# Swaps in an antibody Fv against a Streptomyces GAF domain-containing protein

The target is a GAF domain-containing protein from Streptomyces (unprefixed residues): MRLLGRSGDGAAAEDFGFLGLLLAGDRDIAGFVERTIGQVVAYDERRGTDLLRTLDAYFTCGMSPARTKDELHVHVNTVAQRLERVGRLLGEDWQSPARALEIQLALRLHRLSAPPRH

The starting Fv (heavy chain H: and light chain L:, each numbered sequentially): VH: QVQLQQSGPELVRPGVSVKISCKGSGYTFKIAWMHWVKQSHAESLEWIGVIDLNDGGSNYNQKFKDKATMTVDISSSTAYLELARLTSEDSAIYYCARTGGFKMYFPYWGQGTLVTVSS VL: DIVMTQTPKFLLVSAGDKVTITCKASQSVDDMLTWYQQKPGQSPKLLIYYASNRYTGVPDRFTGSGYGTDFTFTISTVQAEDLAVYFCQQRNSDVFTFGGGTKVEIK

Folding the sequences together gives this model.
């Protein structure tokens, strides 16, 4: 069963986000993760920051900054500053339903592919 | 657009407490944080703290933790700042201010509430 | 707390002049530096965020630059309506702090 109409012009795999992941296989999993959260991962590596951990906690805490600061044991301004940086890296629409779903999937896939911490 | 309306000026004696309000309207953001800022005659602007209008969770500048109490009436989207045991050093204009989501700069300010503490 | 040292405290200029205001942070605030304008009797107005980005509706004559500890705010061709106090603010710490302000008066 085909769920997508064909476009003759310019539908690349990354234009379909999560759906592109379902259609393309293992190489596209790494590509999907890189396109979706790669800038956050790279920023944390360069700066020694905890943006990715904060982003993961934010979604786990139901998108509540108050629960997120309590989970992470930091000031609410720290949570806000980190998530502001996430928005600058991932785009202003990062909390939209479609983007949030993609980001949460990428976070899960990233954890599964990463070496265990310590 | 976002509008912040503060309560009127207060003239009070030393040692009394005062409670000022800030009512917000016209915003569509899920993140609803209200900040309070003091503008003294001798000082520029000082950040007092932030309160979440959705659940009342708050964080204070430690300098103000024993002076200021922030509360919220969630149903009316009204934030309150109570200042305890007033002295002449508390005479200032007090502003409420809001961000647009997590962007921690302030595009939205109330008109200010002048508090004057005189003997 | 991060101390923001803002200079000069006062400028008297003619319309059409260039105004330059500086803020120096006691430690790095990256680009988390904001500029506000406060006209007499009014609340502060946001002009510049992330050190150099103009907020919506802010005229092109207002510019900002800098990163880390040294920041500059410029009015390229000052106009009579630019009479105000200008403040910088850092937002790279748990406690937000402001510069001491620069009063700009127009002859």
């Amino acid at each position: 069963m085909r769920l997508l109409g064909r476009s003759g012009d310019g539908a690349a795999a990354e234009d379909f986000g999560f759906l592109g992941l379902l259609l393309a296989g293992d190489r596209d999993i790494a590509g999907f993760v890189e396109r979706t959260i790669g800038q956050v991962v790279a920023y944390d590596e360069r700066r020694g920051t905890d943006l990715l951990r904060t982003l993961d906690a934010y979604f786990t805490c139901g998108m509540s900054p108050a629960r997120t600061k309590d989970e992470l044991h930091v000031h609410v301004n720290t949570v806000a500053q980190r998530l502001e940086r996430v928005g600058r890296l991932l785009g202003e629409d990062w909390q939209s339903p479609a983007r949030a779903l993609e980001i949460q999937l990428a976070l899960r896939l990233h954890r599964l592919s990463a070496p265990p911490r310590h | 657009q976002v509008q912040l309306q503060q309560s009127g000026p207060e003239l009070v004696r030393p040692g009394v407490s005062v409670k000022i309000s800030c009512k917000g309207s016209g915003y569509t953001f899920k993140i609803a944080w209200m900040h309070w800022v003091k503008q003294s005659h001798a000082e520029s602007l000082e950040w007092i703290g932030v309160i979440d209008l959705n659940d009342g969770g708050s964080n204070y500048n430690q300098k103000f933790k024993d002076k200021a109490t922030m509360t919220v009436d969630i149903s009316s989207s009204t934030a309150y700042l109570e200042l305890a045991r007033l002295t002449s050093e508390d005479s200032a204009i007090y502003y409420c201010a809001r961000t647009g989501g997590f962007k921690m700069y302030f595009p939205y300010w109330g008109q200010g509430t002048l508090v004057t503490v005189s003997s | 707390d991060i101390v923001m040292t803002q200079t000069p405290k006062f400028l008297l200029v003619s319309a059409g002049d260039k105004v330059t205001i500086t803020c120096k942070a006691s430690q790095s605030v990256d680009d988390m530096l904001t500029w506000y304008q406060q006209k007499p009797g009014q609340s502060p107005k946001l002009l510049i965020y992330y050190a150099s980005n103009r907020y919506t509706g802010v005229p092109d004559r207002f510019t900002g630059s800098g990163y880390g500890t040294d920041f500059t705010f410029t009015i390229s061709t000052v106009q009579a309506e630019d009479l105000a106090v200008y403040f910088c603010q850092q937002r790279n710490s748990d406690v937000f702090t402001f510069g001491g302000g620069t009063k700009v008066e127009i002859k």

All structures and outcomes here come from a prediction model rather than from measurement, so real binding may differ.

1. The starting Fv is the first template, the design against which swaps are compared. What does H:K103->R, in CDR-H3, do to it? Prediction: The swap is predicted to be damaging. The lysine forms a salt bridge with E92 in a target loop. Arginine keeps the positive charge, but this design cannot be placed on the target reliably, so there are no trustworthy contacts to explain the loss. The template keeps its lysine.

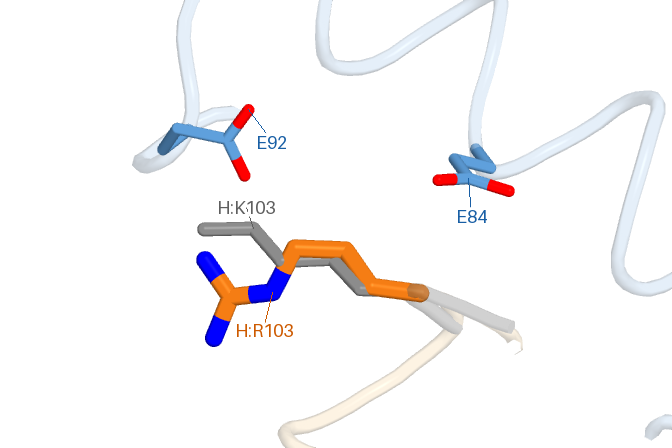
H:K103->R beside target E84 and E92, with the old side chain in gray, the new one in orange and target residues in blue. The close-ups each come from a single predicted structure, whose polar contacts are dashed; the discussion ignores those that don't recur across predictions.

2. What follows from H:N59->G in CDR-H2? Prediction: The design is predicted to bind much more tightly. The asparagine rests against target K69, H75 and V76, while glycine, having no side chain, only grazes H75 and V76. Glycine might relieve crowding or let the backbone adjust in this setting, but the contacts alone do not account for so large a gain. This design becomes the template.

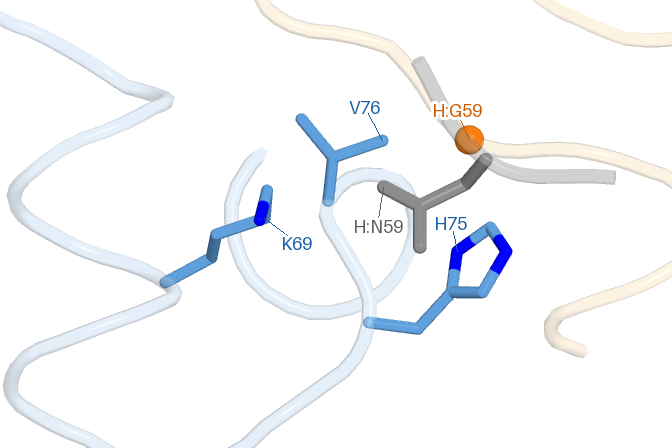
H:N59->G with target K69, H75 and V76.

3. How does a design fare with H:D52->R in CDR-H2, H:Y105->F in CDR-H3 and L:D94->Y in CDR-L3? Prediction: Predicted affinity falls. H:R52 lies against target P65, which the aspartate hardly reached, and H:F105 gives up the tyrosine's faint contact with E84. L:Y94 keeps the contact with H75 and the backbone hydrogen bond to N77, but loses the aspartate's hydrogen bond to T78. Elsewhere, H:K103 and H:M104 gain contacts with E84, while H:F102 loses Y58, P65 and A80. The lost hydrogen bond and reduced nonpolar packing are plausible costs, though no single swap can be blamed. The template stays.

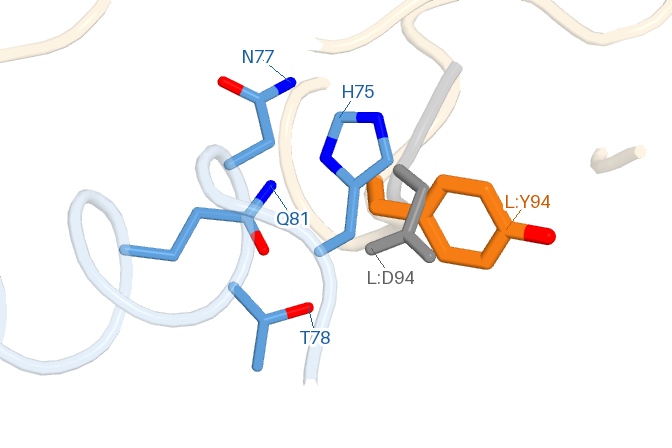
L:D94->Y with target H75, N77, T78 and Q81.

4. What is the effect of pairing H:W33->F in CDR-H1 with H:D55->E in CDR-H2? Prediction: The pair is predicted to stabilize the complex. The smaller aromatic ring covers target P65 and V76, as tryptophan did. Glutamate, one carbon longer than aspartate, keeps the hydrogen bond to S64 and also settles against S64 and A66. H:I31 picks up contact with P65 too. The result suggests a snugger fit around the helix bearing P65 and A66, although the two swaps cannot be credited separately. Both enter the template.

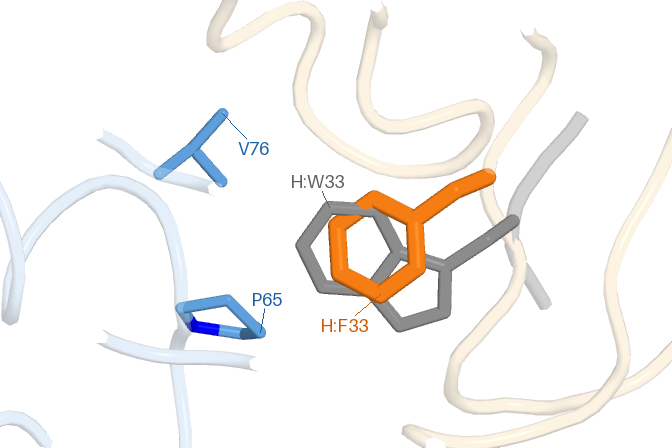
H:W33->F with target P65 and V76.

5. Does L:S93->Q, in CDR-L3, make a difference? Prediction: The swap is predicted to be tolerated, without a gain. Serine and glutamine both make a backbone hydrogen bond to target Q81. A bond made through the main chain can survive a change of side chain, and the longer amide finds no new partner. The template retains serine.

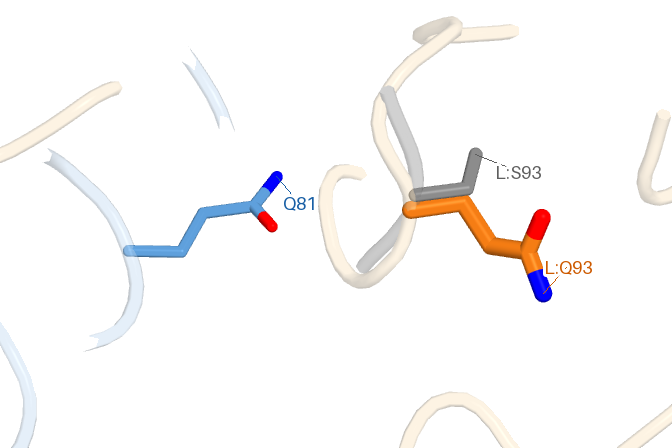
L:S93->Q with target Q81.

6. What happens when H:I31->V shortens a side chain in CDR-H1? Prediction: Predicted affinity is about unchanged. Isoleucine sits against target P65, whereas valine only brushes Y58, P65 and Q95. Loosening this contact has no evident cost, which suggests that it contributes little. Isoleucine stays in the template.

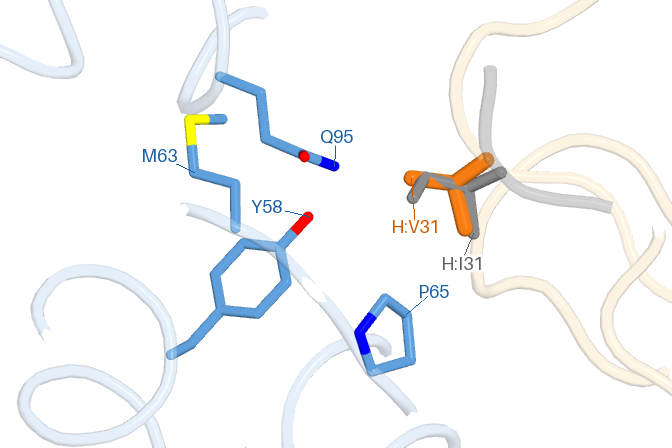
H:I31->V with target Y58, M63, P65 and Q95.

7. How does H:K103->R behave in the present template? Prediction: This time it is predicted to be tolerated, with no advantage. Arginine preserves the salt bridge to target E92 and lies along E84 and E92, while the hydrogen bond from framework residue L:Y67 to R47 disappears. Either positive side chain can evidently pair with E92 here, so the loss in design 1 is not a general rule against arginine. The template is unchanged.

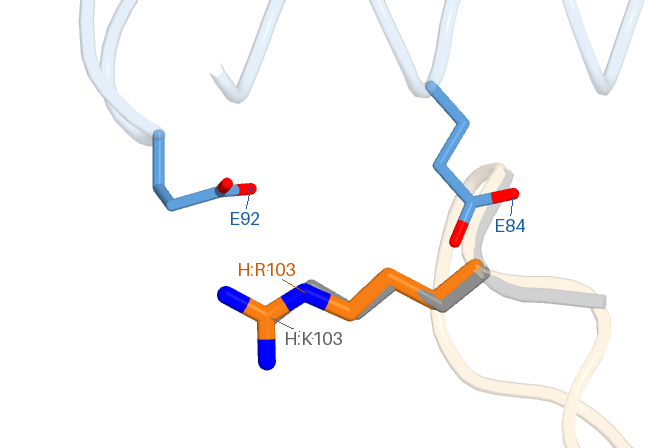
H:K103->R with target E84 and E92.

8. What comes of H:F102->N in CDR-H3? Prediction: The design is predicted to bind more weakly. The phenylalanine ring nestles among target Y58, P65, A80, L83, E84 and W94, a largely hydrophobic pocket. Asparagine is smaller and polar, and only skims L83, E84, E92, W94 and Q95. H:I31, H:F33 and H:E55 also lose packing, against P65, V76 and S64 respectively. A new salt bridge from H:E55 to R67 and a backbone hydrogen bond from H:M104 to E84 apparently cannot make up for the poorly filled pocket. The template keeps phenylalanine.

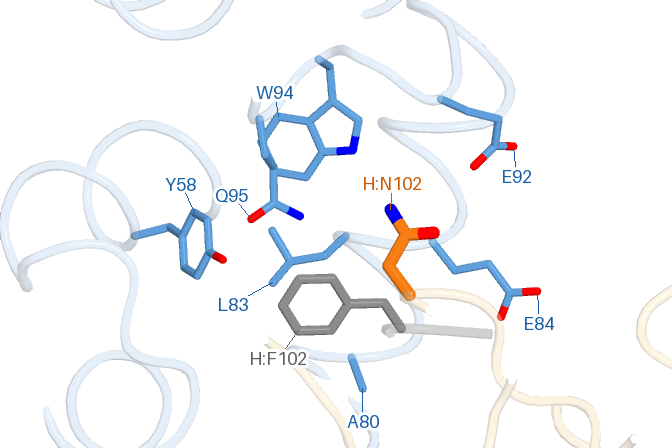
H:F102->N with target Y58, A80, L83, E84 and W94.

9. What does H:G59->N, restoring the original CDR-H2 residue, do now? Prediction: It is predicted to be roughly neutral. Where glycine hardly meets the target, asparagine presses against H75 and V76 and hydrogen bonds to the V76 backbone. H:K103 also gains contact with E84. The large gain of design 2 is therefore not simply reversed. Asparagine no longer lies against K69 and may sit more comfortably now that H:F33 and H:E55 are present, but that is an inference. Glycine remains in the template.

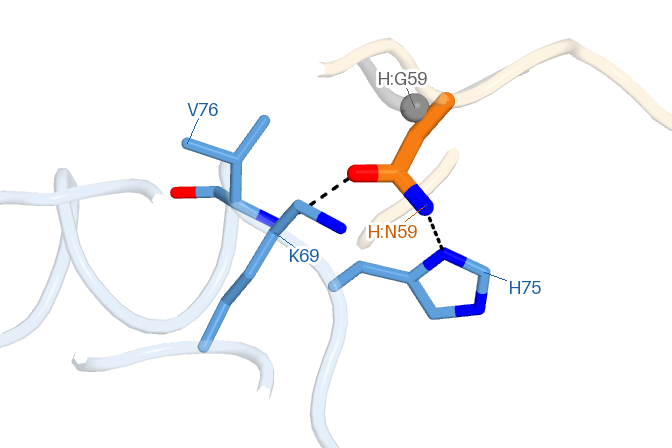
H:G59->N with target K69, H75 and V76.

10. How does the complex respond to H:S58->W in CDR-H2? Prediction: The swap is predicted to be tolerated, with no real change. Serine and tryptophan alike make only glancing contact with target K69 and V76. The large ring probably points away from the interface, where extra hydrophobic surface has little to bury against. The template stays as it is.

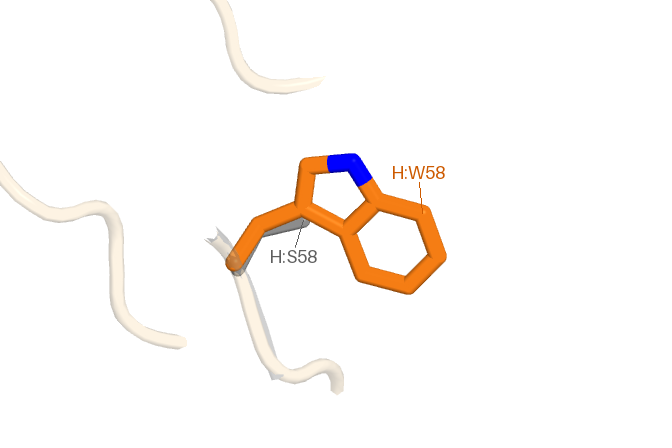
H:S58->W, with no target residue close enough to be drawn.

11. What is the result of L:R91->S in CDR-L3? Prediction: Predicted affinity rises. Serine keeps the backbone hydrogen bond to target Q81 but gives up arginine's salt bridge with E84. H:K103 now forms a salt bridge with E84 instead, and H:M104 gains contact with Q81. Removing the bulky arginine may give CDR-H3 room to settle against this helix while the acid still has a partner. A salt bridge is thus not always worth the side chain that makes it. This design becomes the template.

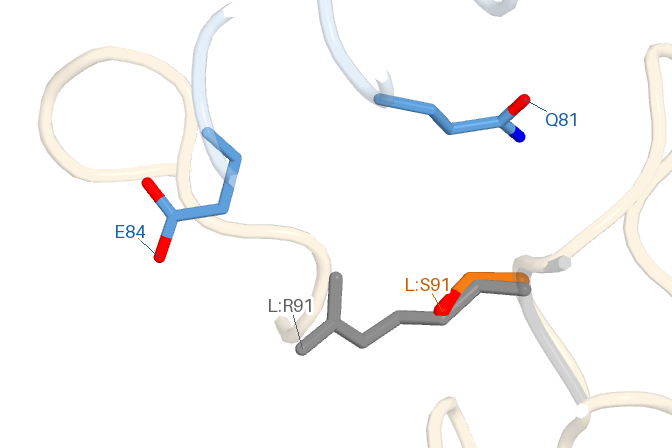
L:R91->S with target Q81 and E84.

12. What do H:D52->Y and H:G59->R in CDR-H2 do together with L:D31->T in CDR-L1? Prediction: They give a large predicted loss. H:Y52 lies against target P65 and V76, where aspartate only skirted P65 and A66. H:R59 reaches H75 and hydrogen bonds to T78. L:T31 trades the aspartate's salt bridges with R85 and R88 for a hydrogen bond to R88. Other contacts shift: H:F33 loses P65 and gains A80, H:E55 exchanges its S64 hydrogen bond for a K69 salt bridge, H:V50 meets N77, and L:D94 loses H75. Added bulk may displace the binder while the target arginines lose a countercharge, but these causes cannot be separated. None of the swaps is kept.

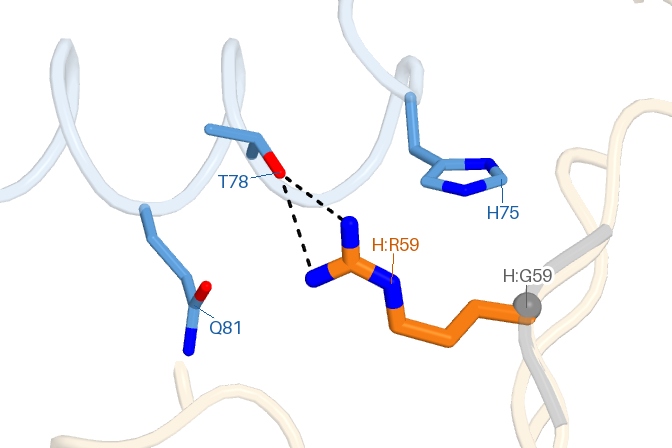
H:G59->R with target H75, T78 and Q81, with the old binder laid onto the new pose.

13. Consider H:K30->H in CDR-H1 with L:S91->F and L:S93->Y in CDR-L3: how does this design compare? Prediction: The set is predicted to destabilize the complex. Neither residue at H:30 makes a lasting contact with the target, and both new aromatic residues keep the serines' backbone hydrogen bonds to Q81. The contacts therefore do not explain the loss. Crowding at L:91 would agree with design 11, but no swap here is tested alone. The template is unchanged.

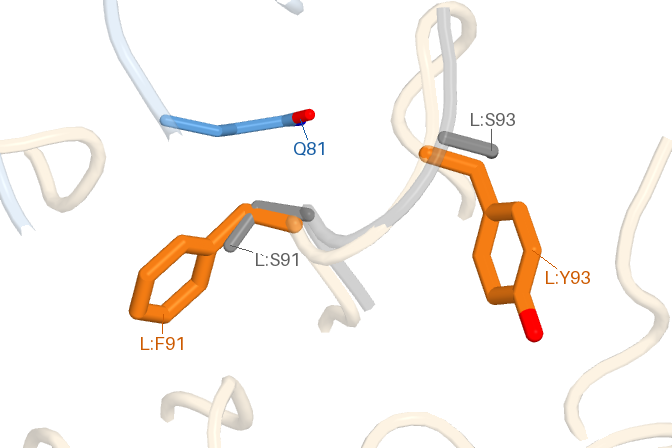
L:S91->F and L:S93->Y with target Q81.

14. Where do H:F102->M in CDR-H3 and L:D31->N in CDR-L1 leave the design? Prediction: It is predicted to bind more weakly. Methionine still meets target Y58, A80, L83 and E84, but misses the ring's contacts with P65 and W94. Asparagine resembles aspartate in shape but lacks its charge, so the salt bridges with R85 and R88 give way to a faint contact with R88. L:D30 also loses its salt bridge with R47, and H:E55 loses A66 while pairing with R67. Poorer pocket filling, lost charge pairing or both could be responsible. The template stays.

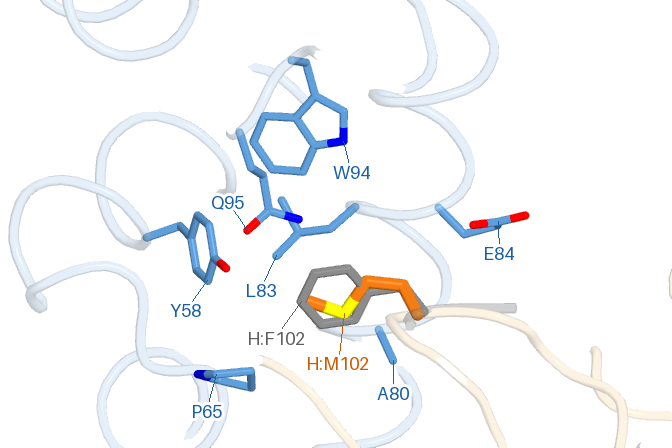
H:F102->M with target Y58, P65, A80, L83, E84 and W94.

15. What about H:G59->F in CDR-H2, H:F102->L in CDR-H3 and L:N92->R in CDR-L3? Prediction: The combination is predicted to be damaging. H:F59 leans on target H75, and L:R92 is as marginal to Q81 as the asparagine was. H:L102 holds A80 and L83 but loses Y58, P65, E84 and W94. H:M104 gains contact with E84, and L:D94 gains a hydrogen bond to the T78 backbone. Leucine's limited reach suggests that hydrophobicity alone does not fill this pocket, though the other swaps may share the cost. The template is retained.

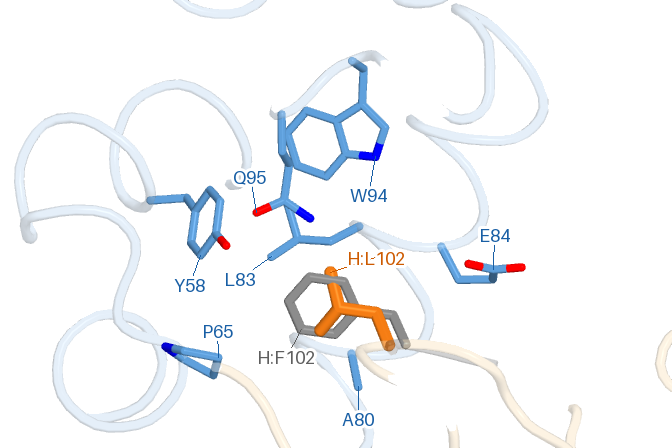
H:F102->L with target Y58, P65, A80, L83, E84 and W94.

16. How does H:G57->A in CDR-H2 fare alongside H:G100->E and H:M104->Q in CDR-H3? Prediction: The set is predicted to be advantageous. Alanine's methyl group meets target A66 and K69, where glycine had no consistent contact. Neither residue at H:100 engages the target reliably. Methionine lay against A80 and Q81, whereas glutamine lies against Q81 and E84 and hydrogen bonds to Q81. An amide plausibly suits this polar stretch of helix, but the gain belongs to the swaps as a group. All three enter the template.

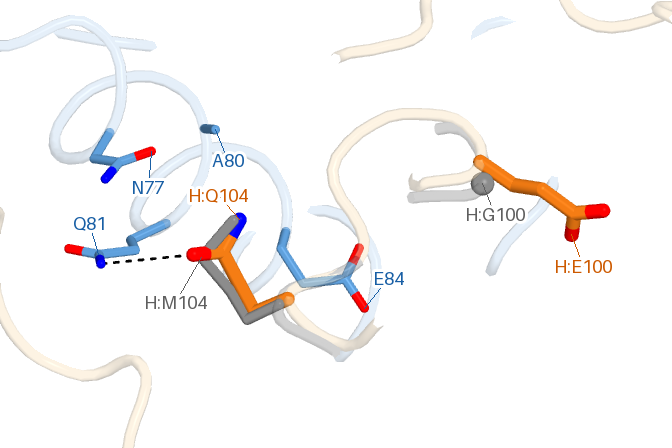
H:M104->Q and H:G100->E with target N77, A80, Q81 and E84.

Design 16 is the best overall and is predicted, with a confidently modelled interface, to bind much more tightly than the start. It carries H:W33->F, H:D55->E, H:G57->A, H:N59->G, H:G100->E, H:M104->Q and L:R91->S.

Its sequence is: VH: QVQLQQSGPELVRPGVSVKISCKGSGYTFKIAFMHWVKQSHAESLEWIGVIDLNEGASGYNQKFKDKATMTVDISSSTAYLELARLTSEDSAIYYCARTEGFKQYFPYWGQGTLVTVSS VL: DIVMTQTPKFLLVSAGDKVTITCKASQSVDDMLTWYQQKPGQSPKLLIYYASNRYTGVPDRFTGSGYGTDFTFTISTVQAEDLAVYFCQQSNSDVFTFGGGTKVEIK

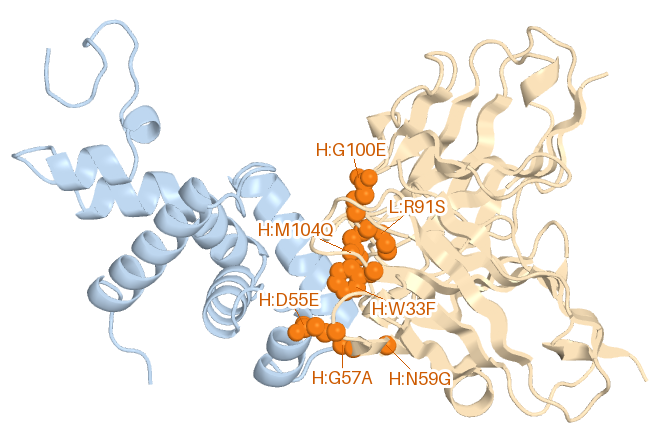
The whole final complex, with the target in pale blue, the binder in pale orange and side chains that differ from the start as orange spheres.

What does this target want from a binder? The predictions favor an aromatic ring at H:102, filling the pocket formed by target Y58, P65, A80, L83, E84 and W94. Every design that replaces this phenylalanine shows a predicted loss, although only asparagine is tested alone. Nearby, the favored design has a compact aromatic at H:33 over P65, V76 and A80, glutamate at H:55 bonding to S64, and alanine at H:57 against A66 and K69.

Around that core, the predictions favor complementary charges and hydrogen bonds. Acids at L:30 and L:31 face target R47 and the R85 and R88 pair, and a positive side chain at H:103 faces E92. L:Y50 hydrogen bonds to E84 and L:Y67 to R47, while L:D94 and L:F96 engage the stretch from H75 to T78. Q81 is held by H:Q104 and the backbones of L:91 and L:93, with a small side chain preferred at L:91.

The predictions argue against a smaller or polar residue at H:102. Less certainly, since these swaps come only in combinations, they also disfavor removing the acids at L:31 or L:94 and adding bulk at H:52 or H:59. Larger side chains at H:58 or L:93 bring no predicted gain on their own.